# Side-chain replacements in a minibinder against a Prevotella DUF2019 protein

The target is a DUF2019 domain-containing protein from Prevotella.

Target sequence: MKKITSNDEALKLFEESSIKHSEASETGEYKKCNKNHDIIIACILYLYDSQQLKLLEPFLEHPHVGVRLWAAFVLLSIEREKAEEVLRDIQNGPYGILRGNALYTLKELEKGNLKFPWQWARKEKK

Starting minibinder sequence: MTYKEIHKEFEDLMFKADGNAEKFIKVFVEKVKELKENGYDKDDLLEVFYAFFHNMQDRMKGYQEEFQKAEEEVLEILK

Co-folded model of the target and the binder:
Amino acid sequence: MKKITSNDEALKLFEESSIKHSEASETGEYKKCNKNHDIIIACILYLYDSQQLKLLEPFLEHPHVGVRLWAAFVLLSIEREKAEEVLRDIQNGPYGILRGNALYTLKELEKGNLKFPWQWARKEKK
Amino acid sequence: MTYKEIHKEFEDLMFKADGNAEKFIKVFVEKVKELKENGYDKDDLLEVFYAFFHNMQDRMKGYQEEFQKAEEEVLEILK
């Protein structure tokens, strides 16, 4: 895993890996999906630890749906209403499997079951 | 039968389960068994299974045990 050393690096990697993750998800290339997922989680944790999750806010209007999806997921923690609207737009948009990611995220949010990476990603995954 | 046809079957199941994580996990395993019995390629089924399960799992972390049991069941079905 590449070590992140700044907010700017975290934002750049978040953007790049969200695009790659979403494209791999649509094609079923799960190894690429998992690789980029791990990078995205590292970016999220870096920004969370430095109390800079708000830097993802402009990504809610990013031209690529994958970036909007991941940013909205994270920002549910601090800007719920705005992030929720983005997820609903993705759910109802002309997107493939990512509509499902939005749908299931919103349903878990409604049930109070949604967990964020800083709640489960602190130790190696099982 | 092609990987893309299998992928479409599971995508449709994801939306049919309508965001219900427990239902999605259950119907997903049942579909793997159905398609295996109908002669679909086991390596393609396993790859599609992982594509959907890994992609969805992180947003449904409250169901980690259910996902692991589903993975074990799928591996047994496809061995």

All structures and outcomes here are computed predictions, and none comes from an assay.

## 1. Mutant M14K/K16E/D58H

In the starting binder, Met14 lies against target Ile97, Gly100 and Tyr104, Lys16 has no steady partner, and Asp58 hydrogen-bonds to target His37 and touches Trp120. The mutant is a poorer predicted binder, so the starting design remains the current lead.

His58 keeps the same partners, but Lys14 no longer packs against Ile97 or Tyr104, and the salt bridge from binder Glu11 to target Arg99 disappears. A charge probably suits this nonpolar patch badly, although the replacements are not separated.

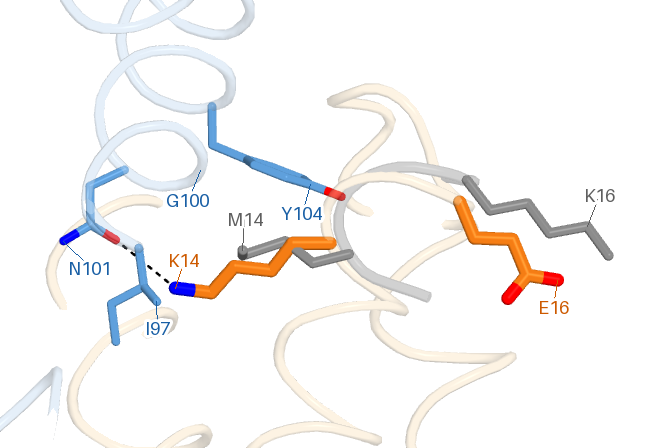
M14K and K16E with target Ile97, Gly100 and Tyr104; old side chains are gray, new ones orange and target residues blue. Here and below, any dashes link polar atoms that lie close in one sampled model; the description keeps to bonds found in a majority of the models.

## 2. Mutant F24Y/A51G/M56F

Binder Phe24 touches target Tyr104, Ala51 meets target Gly28, and Met56 spans target Gly100, Asn101 and Tyr104. The result is a comparable predicted binder, which is not kept.

Tyr24 and Phe56 retain their predecessors' partners, while Gly51 only grazes target Tyr30. The surface around Tyr104 appears to accept more than one bulky, uncharged side chain.

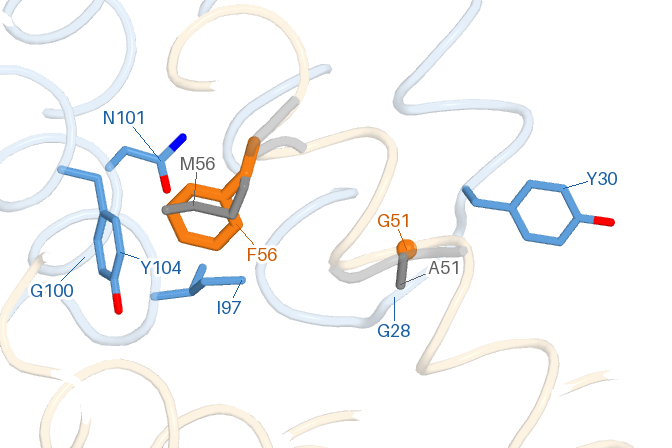
M56F and A51G with target Gly28, Tyr30, Gly100, Asn101 and Tyr104.

## 3. Mutant A17K/Y50F/R59N

Binder Ala17 skims target Tyr104, Tyr50 rests on target Tyr30, and Arg59 reaches target Trp70 and Asn101 while hydrogen-bonding to Thr105. These replacements give a poorer predicted binder.

Lys17 and Phe50 keep the earlier contacts. Asn59 bonds to Asn101 and Thr105 and touches Tyr104, but falls short of Trp70. Lost reach toward that aromatic ring may contribute.

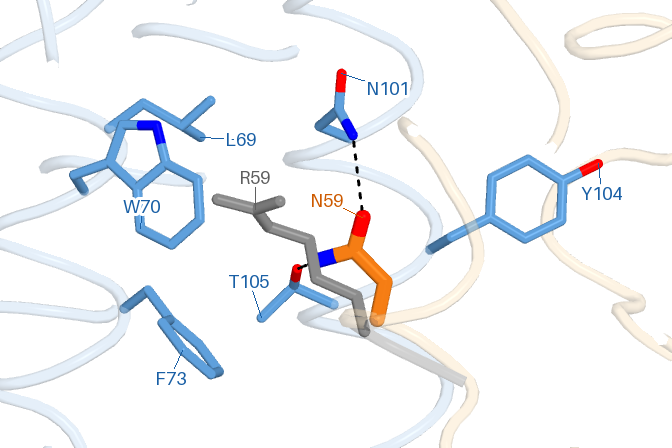
R59N among target Trp70, Asn101, Tyr104 and Thr105.

## 4. Mutant Y50G/A51N/D58Q

Along the binder's third helix, Tyr50 contacts target Tyr30, Ala51 target Gly28, and Asp58 target His37 and Trp120. Compared with the current lead, the mutant is a poorer predicted binder.

Asn51 gains a hydrogen bond to the backbone of target Ser25, but Gly50 leaves Tyr30, and Gln58 loses Trp120 and the bond to His37. Binder Tyr3 also loses its bond to Gly28. Any of these losses could matter, as could glycine's tendency to destabilize helices.

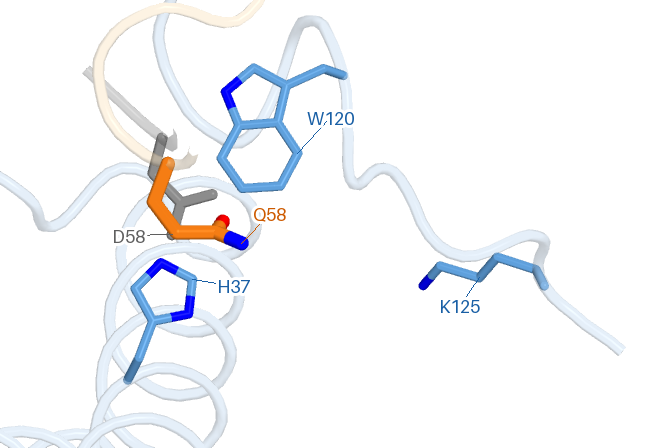
D58Q beside target His37, Trp120 and Lys125.

## 5. Mutant E47I

Glu47, in the binder's third helix, leans on target Tyr30. Isoleucine here makes neither a better nor a poorer predicted binder, and the starting design stays the current lead.

Ile47 still meets Tyr30, although binder Ala51 draws away from target Gly28 and binder His54 from Tyr30. The charge at position 47 seems dispensable.

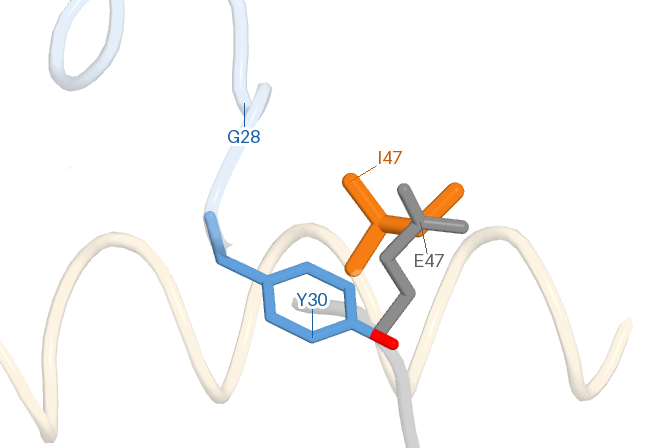
E47I with target Gly28 and Tyr30.

## 6. Mutant F24L

Phe24 extends from the binder's second helix to target Tyr104. The mutant is a better predicted binder and becomes the current lead.

Leu24 keeps that contact, and binder Tyr63 gains a hydrogen bond to target Glu108. Meanwhile, binder Met14 stops packing against Tyr104, His54 loses its bond to target Asn34, and Arg59 leaves target Trp70. The smaller side chain may let the helices settle differently, but the contacts do not clearly explain the gain.

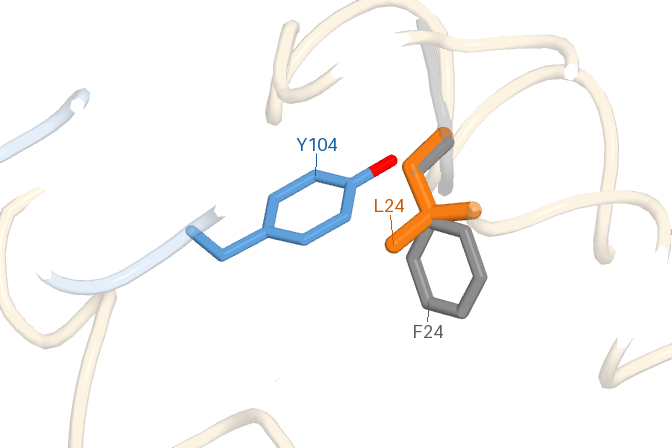
F24L against target Tyr104.

## 7. Mutant Y63I

Tyr63, in a binder loop, touches and hydrogen-bonds to target Glu108. Its replacement yields a far poorer predicted binder.

Ile63 finds no lasting partner, and a new salt bridge from binder Glu22 to target Lys111 does not make up the difference. Isoleucine lacks both the reach and the hydroxyl of tyrosine, which suggests that the link to Glu108 is important.

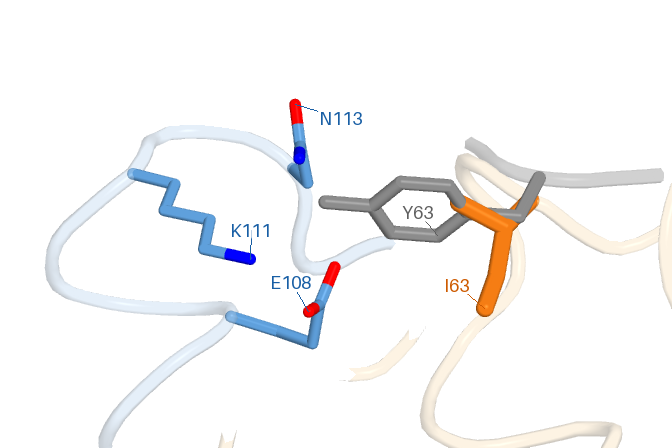
Y63I near target Glu108, Lys111 and Asn113.

## 8. Mutant A51H

In the current lead, binder Ala51 only brushes target Tyr30. Histidine makes a better predicted binder and is carried forward alongside F24L.

His51 hydrogen-bonds to the backbone of target Ser25 and nestles against Ser25, Gly28, Tyr30 and Cys33. The ring probably fills space that alanine leaves empty, while offering a polar edge to the backbone.

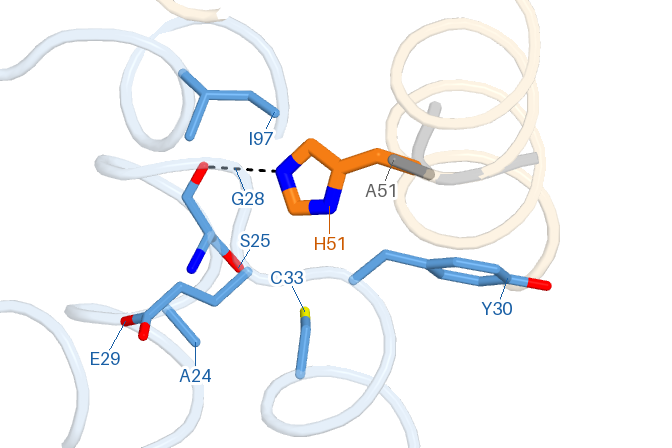
A51H among target Ser25, Gly28, Tyr30 and Cys33.

## 9. Mutant A21L

Ala21, in the binder's second helix, makes marginal contact with target Tyr104 and Glu108. As a predicted binder the mutant is about level with the current lead, which is retained.

Leu21 meets both residues more fully, but binder Met60 parts from Tyr104 and binder Arg59 stops packing against target Thr105. The gains and losses may cancel.

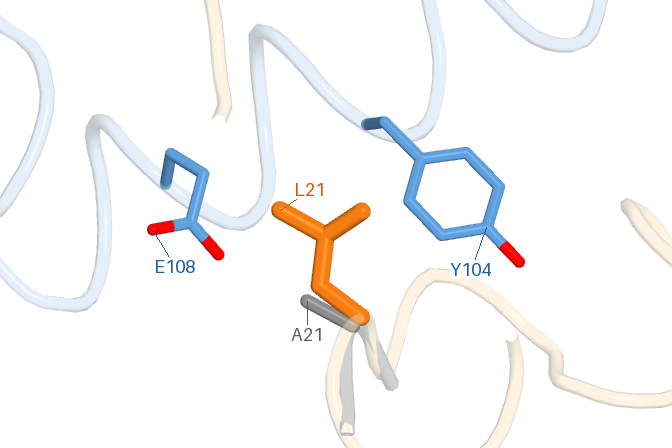
A21L beside target Tyr104 and Glu108.

## 10. Mutant L13F/L24A/E47A

Binder Leu13 grazes target Tyr104, Leu24 rests against it, and Glu47 contacts target Tyr30. A far poorer predicted binder results.

Phe13 has no stable target contact, yet both alanines keep their partners, so the contacts hardly account for so large a drop. Alanine at position 24 may be too small to support the packing around Tyr104, but it is not tested alone.

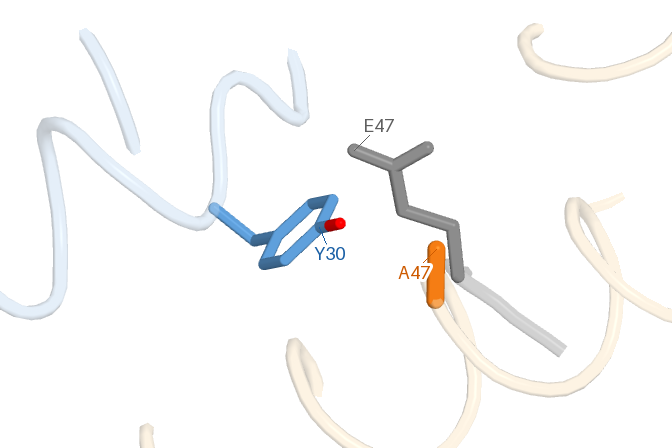
E47A with target Tyr30.

## 11. Mutant L13E/A17V/H51A

Binder Leu13 and Ala17 lie at the fringe of target Tyr104, while His51 engages target Ser25, Gly28, Tyr30 and Cys33. This combination is a poorer predicted binder.

Glu13 and Val17 remain peripheral. Ala51 touches only Gly28 and cannot form the side-chain bond to Ser25, so undoing the earlier histidine gain is the simplest explanation.

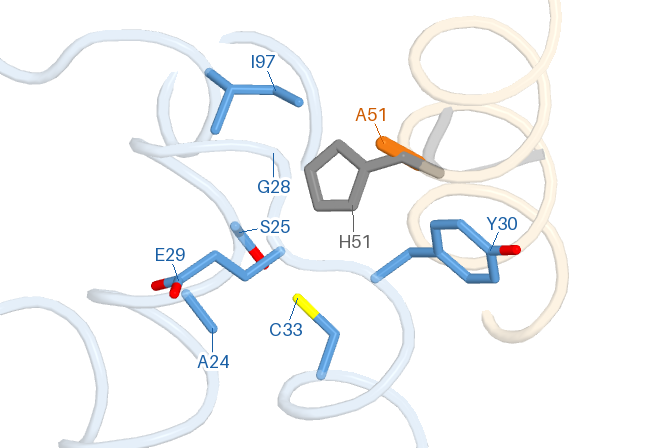
H51A among target Ser25, Gly28, Tyr30 and Cys33.

## 12. Mutant M56D

Met56, in the current lead's third helix, lies against target Tyr104. With aspartate in its place, the design is a poorer predicted binder.

Asp56 trades that contact for a hydrogen bond to target Asn101, and binder Met60 also leaves Tyr104. Partly burying a carboxylate likely costs more than the new bond returns, which fits the apparent tolerance of phenylalanine here in mutant 2.

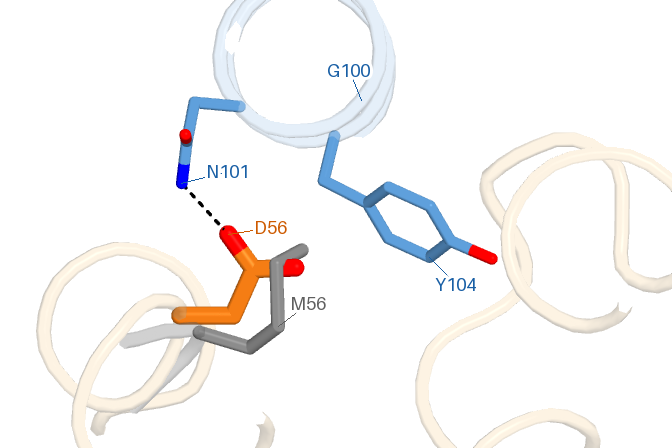
M56D with target Gly100, Asn101 and Tyr104.

## 13. Mutant Y3F/F15W/H51Q

Binder Tyr3 hydrogen-bonds to the backbone of target Gly28, Phe15 covers target Arg99, Gly100 and Leu103, and His51 sits among target Ser25, Gly28, Tyr30 and Cys33. The mutant proves a far poorer predicted binder.

Phe3, lacking the hydroxyl, loses Gly28. Gln51 retains the Ser25 bond but gives up Tyr30 and Cys33, and Trp15 keeps the same partners. The losses around Gly28 may compound, though a cost from tryptophan's bulk cannot be excluded.

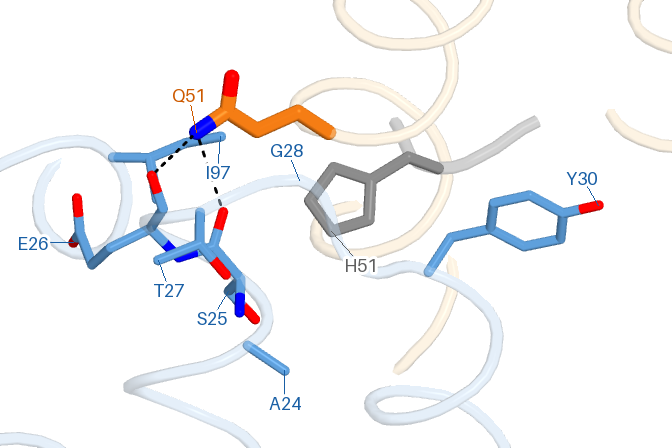
H51Q near target Ser25, Gly28 and Tyr30.

## 14. Mutant H51N

Binder His51 combines a bond to the target Ser25 backbone with packing against Ser25, Gly28, Tyr30 and Cys33. Asparagine gives a poorer predicted binder.

Asn51 preserves the hydrogen bond but otherwise touches only Gly28. Because this replacement is made alone, it suggests that the bond is insufficient and that histidine's advantage depends on the fit of its ring.

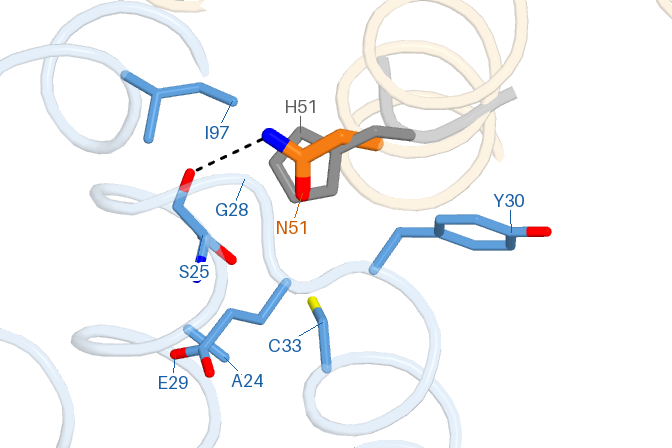
H51N among target Ser25, Gly28, Tyr30 and Cys33.

## 15. Mutant E11W/F15I/H54F

Binder Glu11 forms a salt bridge with target Arg99, touches Gly96 and lies near the like-charged Glu26. Binder Phe15 covers target Arg99, Gly100 and Leu103, and His54 skims target Asn34. Together the replacements produce a far poorer predicted binder.

Trp11 meets target Gly96 and Ile97 but cannot form the salt bridge, Ile15 just reaches Gly100, and Phe54 stays marginal. The lost charge pair and a poorly fitting β-branched residue at position 15 are both plausible causes.

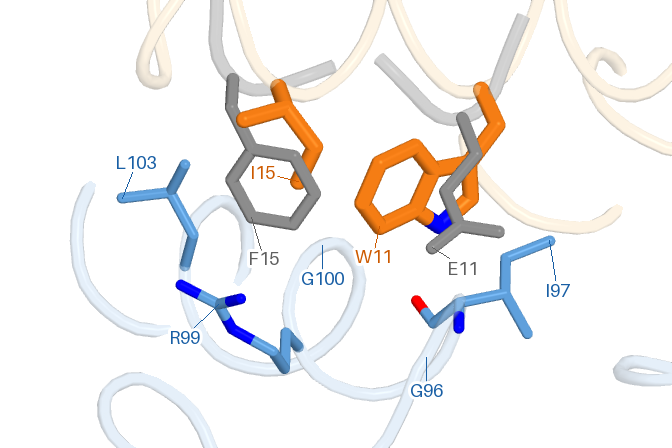
E11W and F15I with target Gly96, Ile97, Arg99, Gly100 and Leu103.

## 16. Mutant F15I/G19D/E47S

Binder Phe15 contacts target Arg99, Gly100 and Leu103, the backbone of loop residue Gly19 bonds to target Tyr104, and Glu47 touches target Tyr30. The mutant is a far poorer predicted binder.

It cannot be placed reliably on the target, so its contacts are unknown. Aspartate may distort a turn that needs glycine's flexibility, and F15I is shared with mutant 15, but neither is isolated as the cause.

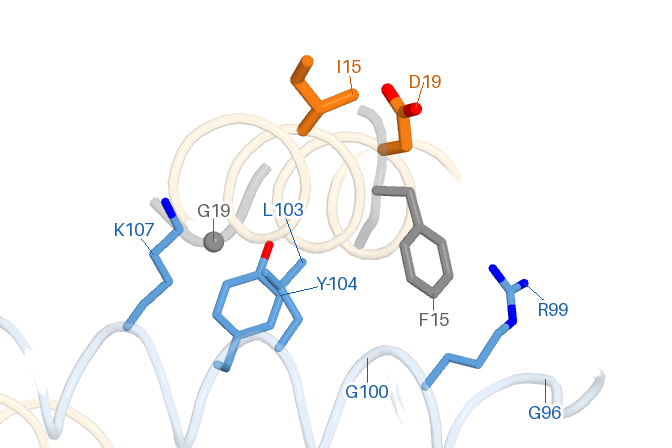
F15I and G19D, superimposed on the current lead's pose, with target Arg99, Gly100, Leu103 and Tyr104.

## 17. Mutant H7F/R59F/M60L

Binder His7 skirts target Ser25 through Gly28. Binder Arg59 hydrogen-bonds to target Thr105 and the Asn101 backbone and, like binder Met60, touches target Tyr104. The mutant is a better predicted binder, and all three replacements enter the current lead.

Phe7 lies against target Glu26, Gly28 and Ile97; Phe59 sits among target His21, Leu69, Trp70, Phe73 and Asn101; and Leu60 spans target Tyr104 and Glu108. Binder His51 gains a bond to the target Tyr30 backbone, and binder Asp58 to His21. Burying nonpolar surface probably outweighs the lost arginine bonds, although no single replacement can be credited.

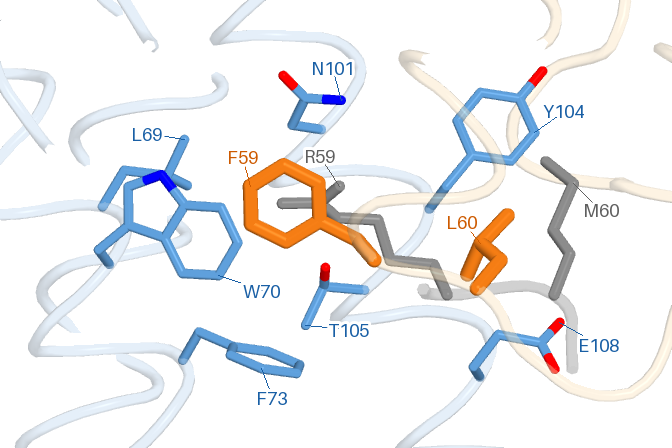
R59F and M60L with target Leu69, Trp70, Phe73, Tyr104 and Glu108.

## 18. Mutant F15L

Phe15, in the binder's first helix, still covers target Arg99, Gly100 and Leu103. Leucine gives a similar predicted binder and is not adopted.

Leu15 keeps only Arg99, so the ring's wider contacts appear dispensable in this design. The drops seen with F15I may therefore reflect β-branching in a helix, the accompanying replacements or the earlier background.

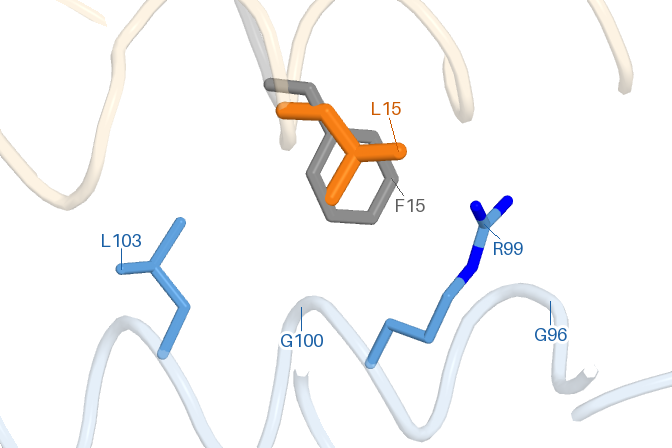
F15L beside target Arg99, Gly100 and Leu103.

## 19. Mutant D58N/K61G/G62Q

Binder Asp58 hydrogen-bonds to target His21 and, through its own backbone, to His37. In the following binder loop, Lys61 touches target Trp120 and Gly62 has no steady partner. The outcome is a poorer predicted binder.

Asn58 retains those bonds, Gly61 nearly loses Trp120, and Gln62 bonds to target Glu108 and the Asn113 backbone. Farther away, binder Phe7 loses target Glu26, Gly28 and Ile97. The added hydrogen bonds seemingly fail to repay the lost packing or the missing charge at position 58.

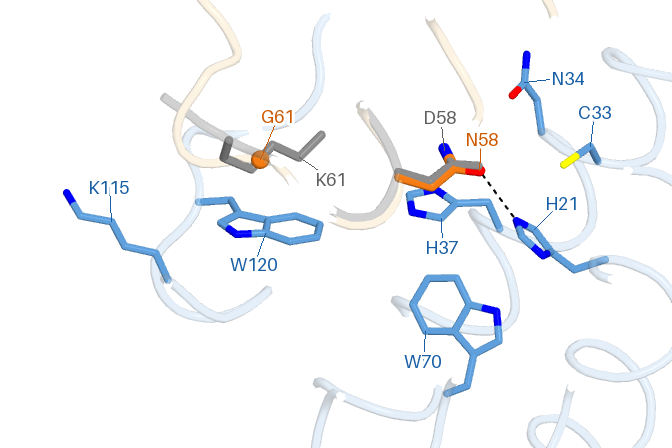
D58N and K61G with target His21, His37, Lys115 and Trp120.

## Final design and predicted preferences

The best design is mutant 17, which carries H7F/F24L/A51H/R59F/M60L relative to the start. It is a far better predicted binder than the starting design, and its interface is modelled with confidence.

Final sequence: MTYKEIFKEFEDLMFKADGNAEKLIKVFVEKVKELKENGYDKDDLLEVFYHFFHNMQDFLKGYQEEFQKAEEEVLEILK

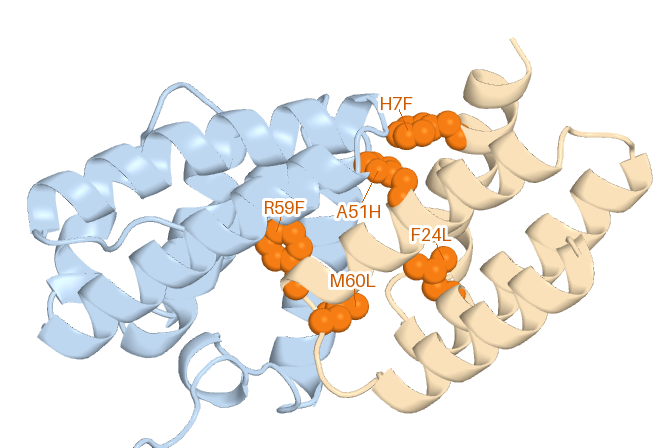
The final complex, with the target pale blue, the binder pale orange and side chains that differ from the start as orange spheres.

The predictions favor nonpolar side chains around target Tyr104, supplied by binder Met14, Leu24, Met56 and Leu60. Leucine outperforms phenylalanine at position 24. Binder Phe59 against target Leu69, Trp70 and Phe73, and binder Phe7 near target Gly28 and Ile97, are favored as a set with Leu60. Binder position 15 accepts phenylalanine or leucine, and positions 21 and 47 tolerate the aliphatic replacements tried.

Among polar contacts, the clearest preferences are for rings that both pack and hydrogen-bond: binder His51 at target Ser25 and Tyr30, and binder Tyr63 at target Glu108. Keeping binder Tyr3, Glu11, Gly19 and Asp58 also looks favorable, although that evidence comes only from combined replacements.

The predictions disfavor aspartate at binder position 56, isoleucine at 63 and loss of the histidine ring at 51. Less certainly, they disfavor lysine at 14, isoleucine at 15 and alanine at 24. On this target, a hydrogen bond gained at the expense of packing tends to give a poorer predicted binder.